The target is a helix-turn-helix transcriptional regulator from Eubacteriales.

Target sequence: MIDRILNLMKMRKVNGKQLTEKLELSNSAITDWKKGKAKPSTEAVIKLADYFGVTTDYILLGKEPAVTAEPQLTENEKEILELLHRFDERTQLKFLGRVEAIAMEMADYAAHKTPKSAAN

Starting binder sequence: SREAIIKMLSVIAKMLKPYLVSEELAKSHLKEVKKNPEKYINIFRSYGFSEFEAKLGLDLYLFAIELFKDQFRKERKAKNN

The two are predicted to dock like this:
């Protein structure tokens, strides 16, 4: 929570004094949150969200603004799913079985050809 | 690796998309790919695959085209009922 608040302050070039004055918070509020002595109150979270133009869920939980409830897919994953949806279910199983075999061959090739020092 | 297979699949999806229209187009494309394997190996190579991996990518691409060709044929037969 506090790390997101600090990052928003940095991005908007707002210091702790400016923020606490504008939102009518104690002068030590930011410091107390950083040290874990207190958590921002519900009122403070609402004021912070409104001031920075983000949701309270972003401040509280780290949910991305305008993020759907669905997991996000990479561009590659979206393209692959589009292809798979063109197959019927039986054909998908055939294709994925071949993909698994290909992936195993690629992994075996990498183990013999490429040094493992470049792991991850 | 997992990243490599995902990348290979995305390349296949991009290349195959224009040909997912009919049995005739899938058959024609299959013939063209079989006639010109180096062209498609070089496409995989341009994405950073080794020659070995690019040949596997071509094999998987040919298999995908065959599956679509067969699926279009089955769909046509089902419509005749």
């Amino acid at each position: 929570m506090i790390d997101r608040i600090l990052n928003l302050m940095k991005m908007r070039k707002v210091n702790g004094k400016q923020l606490t004055e504008k939102l009518e918070l104690s002068n030590s509020a930011i410091t107390d949150w950083k040290k874990g002595k207190a958590k921002p109150s519900t009122e403070a979270v609402i004021k912070l969200a409104d001031y920075f133009g983000v949701t309270t869920d972003y401040i509280l939980l780290g949910k991305e603004p305008a993020v759907t409830a669905e997991p996000q897919l990479t561009e590659n994953e979206k393209e692959i799913l589009e292809l798979l949806h063109r197959f019927d279910e039986r054909t998908q199983l055939k294709f994925l079985g071949r993909v698994e075999a290909i992936a195993m061959e690629m992994a075996d090739y990498a183990a013999h050809k490429t040094p493992k020092s470049a792991a991850n | 690796s997992r990243e490599a297979i995902i990348k290979m699949l995305s390349v296949i999806a991009k290349m195959l998309k224009p040909y997912l229209v009919s049995e005739e187009l899938a058959k024609s494309h299959l013939k063209e790919v079989k006639k010109n394997p180096e062209k498609y190996i070089n496409i995989f190579r341009s994405y950073g695959f080794s020659e070995f991996e690019a040949k596997l990518g071509l094999d998987l691409y040919l298999f995908a085209i065959e599956l679509f060709k067969d699926q279009f044929r089955k769909e046509r037969k089902a419509k005749n009922n």

Every structure and binding outcome here is computed, and none has been measured.

Round 1 applies A13R+L20Y+F63H+L67M to the starting binder. A13 in helix 1 sits against target E79 and L83, and loop residue L20 makes a backbone hydrogen bond to target R86. In helix 4, F63 and L67 both rest on target K94 and F95. Predicted binding is much weaker, so the start remains the working design. The mutant has no reliable placement on the target, leaving no contacts to show which mutation is responsible.

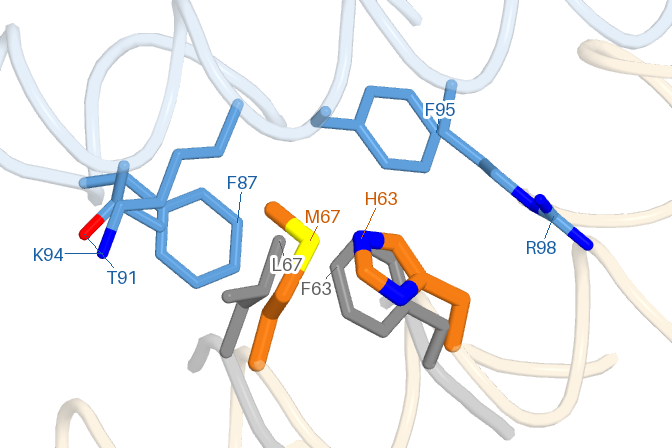
Binder mutations L67M+F63H with target F87, T91, K94, F95 and R98; old side chains are gray, new ones orange and target residues blue. Throughout, dashed lines are the polar contacts of just the one model drawn; the text counts only contacts that most of the models share.

Round 2 tries L16Y in binder helix 1, where the leucine only grazes target L83. The calculation disfavors it. Tyrosine engages L83 no better, and although other packing appears, binder Q71 loses its hydrogen bond to target T91. The ring may shift the binder without adding a useful contact of its own.

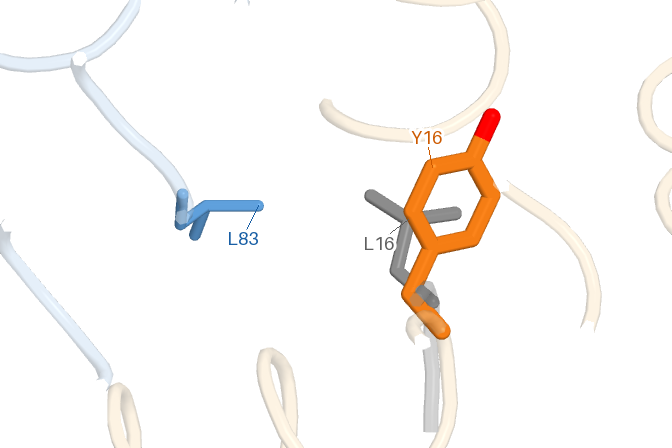
Binder mutation L16Y beside target L83.

Round 3 makes D59R+F68M in binder helix 4. D59 brushes target R98, while F68 lies against target L83, R86 and F87. Predicted binding is stronger, and both mutations enter the working design. R59 forms a salt bridge with target E105, M68 still meets R86 and F87, and binder K74 gains a hydrogen bond to target T91. Swapping an acid for a long basic side chain within reach of a glutamate plausibly helps, but neither mutation is tested alone.

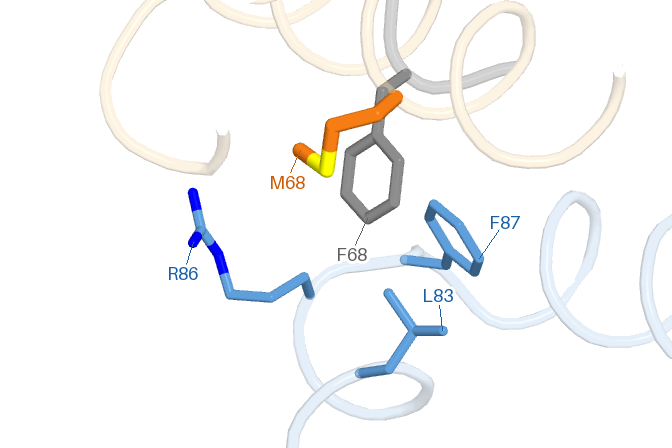
Binder mutation F68M with target L83, R86 and F87.

Round 4 combines A13P+K17M+F63Y+L67I. Binder A13 touches target E79 and L83, K17 forms a salt bridge with target E82, and F63 and L67 share target F95. The set is strongly disfavored and is dropped. No dependable bound structure emerges. Proline could disrupt helix 1, and methionine cannot keep the charge pair, but both explanations rest on general chemistry.

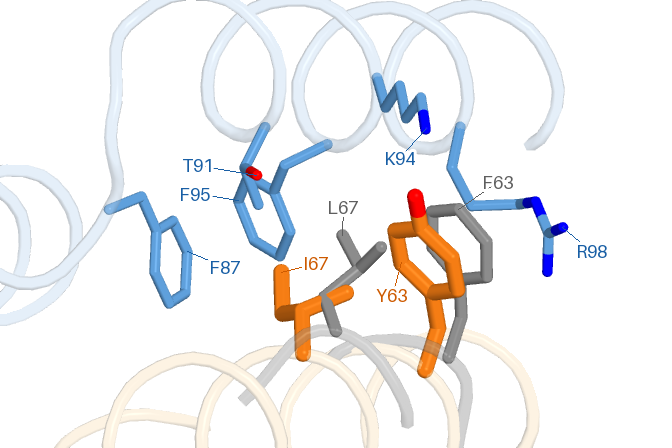
Binder mutations L67I+F63Y with target F87, T91, K94, F95 and R98.

Round 5 tests E38Q in binder helix 3, at a position with no lasting target contact. Predicted binding is essentially unchanged, and E38 stays. Glutamine also remains clear of the target, which suggests that this charge matters little to the interface.

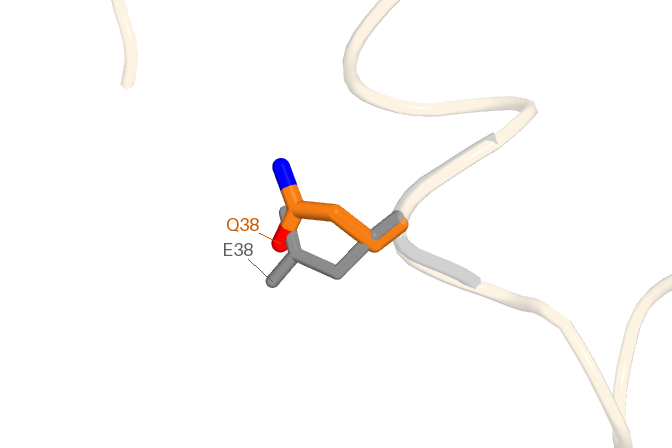
Binder mutation E38Q, with no target residue near enough to draw.

Round 6 introduces F52S+R59Y+F72L+E75K along binder helix 4. F52 rests on target Y109, R59 pairs with target E105, and binder F72 and E75 skim target R86. This time predicted binding weakens, and the working design stands. S52 still touches Y109, while L72 and K75 make no steady contact. Y59 trades the salt bridge for a hydrogen bond to target R98 and packing on target R98 and I102, and binder K74 loses its links to target D88 and T91. The lost charge pairs may outweigh the new contacts, though the mutations cannot be separated.

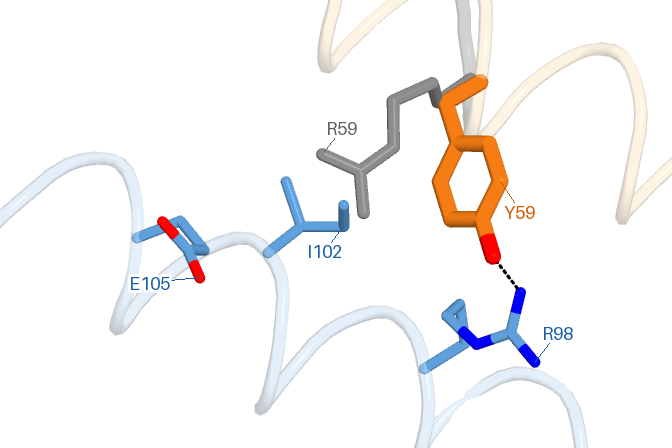
Binder mutation R59Y among target R98, I102 and E105.

Round 7 is L20Y+A64D. The binder's loop leucine holds target R86 through packing and a backbone hydrogen bond, and A64 in helix 4 sits against target F95. The pair is disfavored by the calculation. Y20 spreads over target L83, R86 and F87 but lacks the hydrogen bond. D64 still meets F95, while binder L60 and F63 lose contact with it. A carboxylate probably suits this nonpolar patch poorly, although the loop change may also contribute.

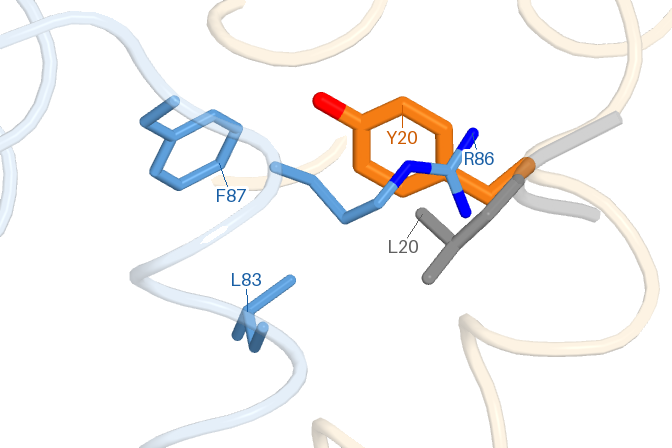
Binder mutation L20Y with target L83, R86 and F87.

Round 8 puts L9F+K14Q into binder helix 1. L9 nestles among target I80, F95 and V99, and K14 forms a salt bridge with target E79. Predicted binding comes out weaker, so neither is kept. F9 retains the leucine's partners and adds target L84, whereas Q14 hardly reaches E79. Crowding by the ring or removal of a positive charge beside the glutamate could each account for the result.

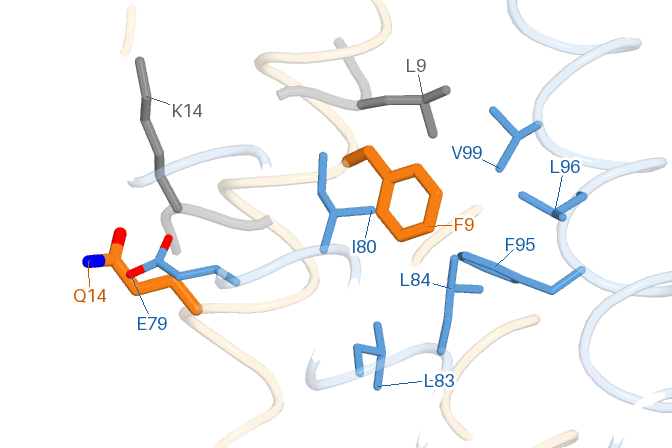
Binder mutations L9F+K14Q with target residues including E79, I80, L84, F95 and V99.

Round 9 makes the single mutation I5F in binder helix 1, where isoleucine contacts target V99 and A103. The calculation disfavors the change. Phenylalanine keeps both partners and adds target I102 and M106, so the contacts alone do not explain the outcome. One possibility is that a bulky, rigid ring fits awkwardly against this stretch of target helix.

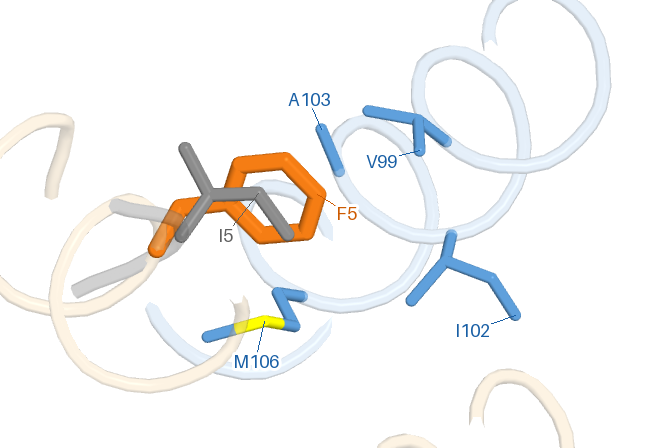
Binder mutation I5F with target V99, I102, A103 and M106.

Round 10 tries K74R in binder helix 4. The lysine makes a salt bridge with target D88 and a hydrogen bond to target T91. Predicted binding strengthens, and R74 joins the working design. Arginine preserves both interactions and also lies against target R90, despite their like charges. Hydrogen bonds appear from binder S10 to target N76 and from binder Q71 to the backbone of target R86. The broad guanidinium group probably adds enough contact to offset any repulsion.

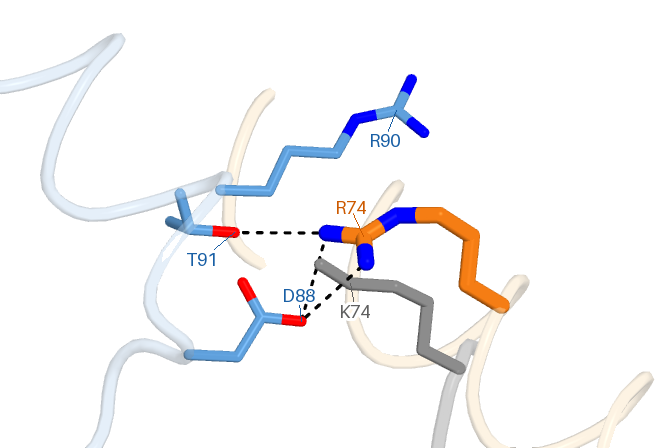
Binder mutation K74R with target D88, R90 and T91.

Round 11 applies I6T+S10Y+L60H+L67I. In binder helix 1, I6 lightly touches target N76 and I80, and S10 hydrogen-bonds to N76. In helix 4, L60 is seated among target F95, R98, V99 and I102, and L67 covers target T91, K94 and F95. Predicted binding is far weaker, and the set is discarded. T6 and I67 keep the old contacts, but Y10 loses the hydrogen bond. H60 hydrogen-bonds to R98 while giving up F95 and V99. A polar ring in this hydrophobic seat is a likely cost, though it is not isolated.

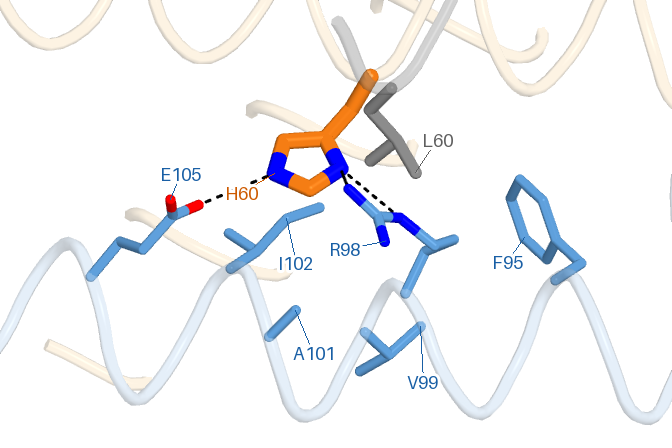
Binder mutation L60H with target residues including F95, R98, V99 and I102.

Round 12 brings S10A+K14R+Y47K+S50D. Binder S10 hydrogen-bonds to target N76 and touches target I80, and K14 leans on target E79. Y47 in helix 3 and S50 in the following loop have no stable target partner. The calculation favors the set, and all four are carried forward. A10 keeps the packing, while R14 takes over the hydrogen bond to N76 and stays against E79. K47 remains off the interface. D50 gains a hydrogen bond to target Y109 and a salt bridge with target K113. This extension of the interface may explain the gain, but no single mutation can be credited.

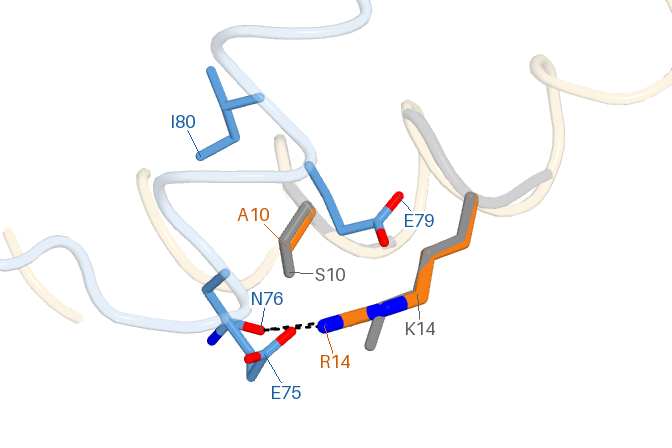
Binder mutations S10A+K14R with target E75, N76, E79 and I80.

Round 13 changes binder helix 4 with L56E+L60V+F63W+R74H. L56 lies on target I102, E105 and M106, L60 on target F95, R98, V99 and I102, and F63 on target K94 and R98. R74 engages target D88, R90 and T91. The combination is heavily disfavored. E56 brings a negative charge close to E105, the shorter V60 misses R98 and V99, W63 leaves K94, and H74 loses the salt bridge and hydrogen bond. Repulsion, thinner packing and lost polar links probably add up.

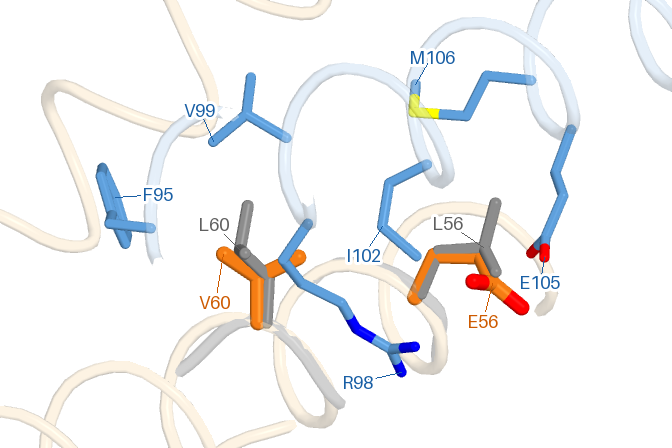
Binder mutations L60V+L56E with target F95, R98, V99, I102, E105 and M106.

Round 14 tests M8N+L16M+F52V+A64P. In binder helix 1, M8 contacts target M106 and L16 just reaches target L83. In helix 4, F52 meets target Y109 and A64 meets target F95. Much weaker predicted binding leaves the working design as it is. The new residues keep those partners, but binder L56 loses target I102 and binder L60 loses F95. Proline may distort helix 4 and unseat these leucines, though the other mutations could share the blame.

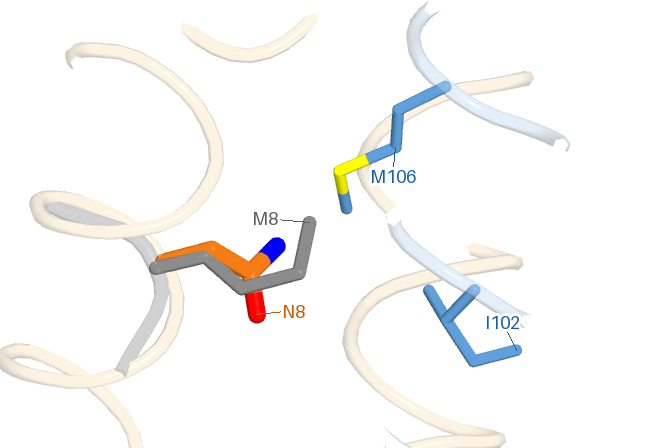
Binder mutation M8N beside target I102 and M106.

Round 15 tries I5M at the helix 1 isoleucine that touches target V99 and A103. The calculation shows no clear preference, and I5 is retained. Methionine lets go of V99, keeps A103 and reaches target I102 and M106. Phenylalanine reaches those same new partners in round 9, so flexibility may be why methionine is better tolerated.

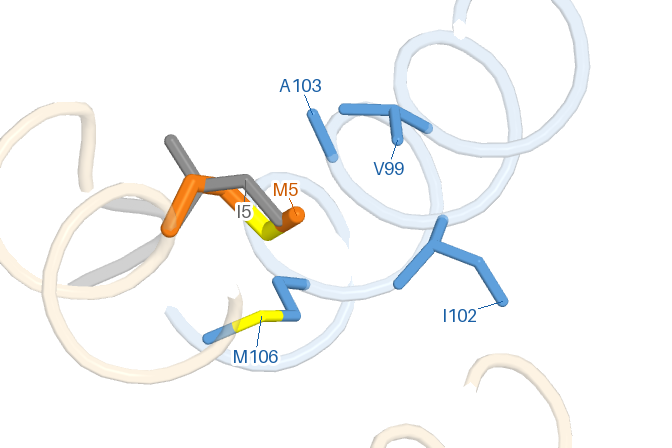
Binder mutation I5M with target V99, I102, A103 and M106.

Round 16 makes E75D in binder helix 4, where the glutamate has no persistent target contact. Predicted binding stays about level, and the mutation is not adopted. D75 sits near the like charge of target D88, apparently at little cost, perhaps because solvent screens the pair.

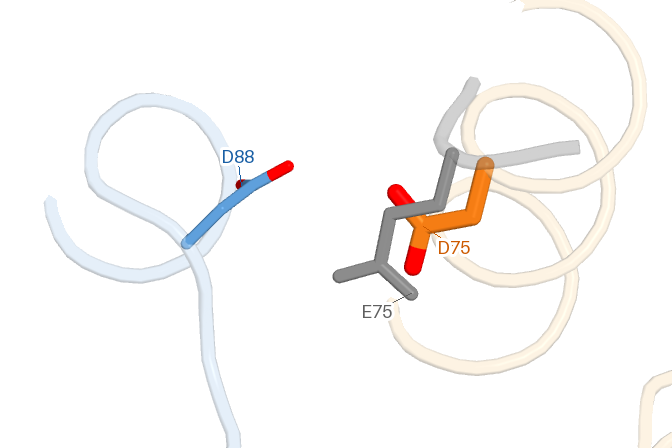
Binder mutation E75D near target D88.

The best design overall is the working design from round 12, which carries S10A+K14R+Y47K+S50D+D59R+F68M+K74R. Its predicted binding is much stronger than that of the start, and its interface is modelled with confidence.

Final binder sequence: SREAIIKMLAVIARMLKPYLVSEELAKSHLKEVKKNPEKYINIFRSKGFDEFEAKLGLRLYLFAIELMKDQFRRERKAKNN

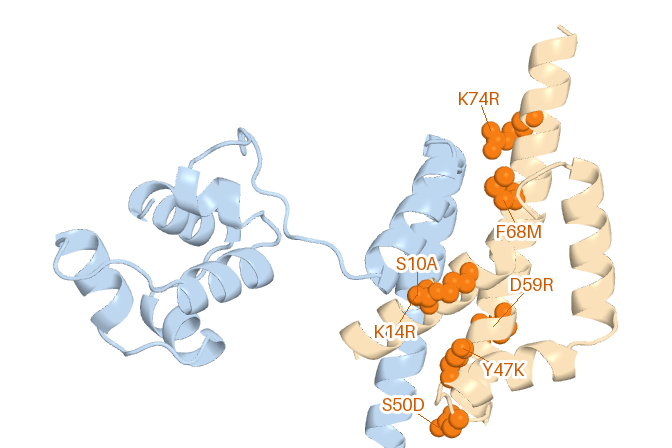
The whole final complex, with the target pale blue, the binder pale orange and side chains that differ from the start as orange spheres.

Against this target, the predictions favor a nonpolar face built from binder helices 1 and 4. Binder I5, M8, L9, L56, L60, A64 and L67 cover target I80, F95, V99, I102, A103 and M106 with small or medium hydrophobic side chains. Alongside them, binder F52 meets target Y109, F63 lies on target K94 and R98, and M68 touches target F87.

Around that face, the favored design has complementary polar groups. Long basic side chains at binder positions 14, 17, 59 and 74 face target E79, E82, E105 and D88 respectively, with arginine preferred to lysine at 74. An acid at binder position 50 pairs with target K113. Binder L20 and Q71 supply hydrogen bonds around target R86.

The predictions argue against aromatic rings at binder positions 5 and 16, each tested alone. With less certainty, because the mutations come in groups, they also disfavor proline within the contacting helices, polar or acidic residues at 56, 60 and 64, the replacements tried for F63 and L67, and removal of the basic side chains around the rim.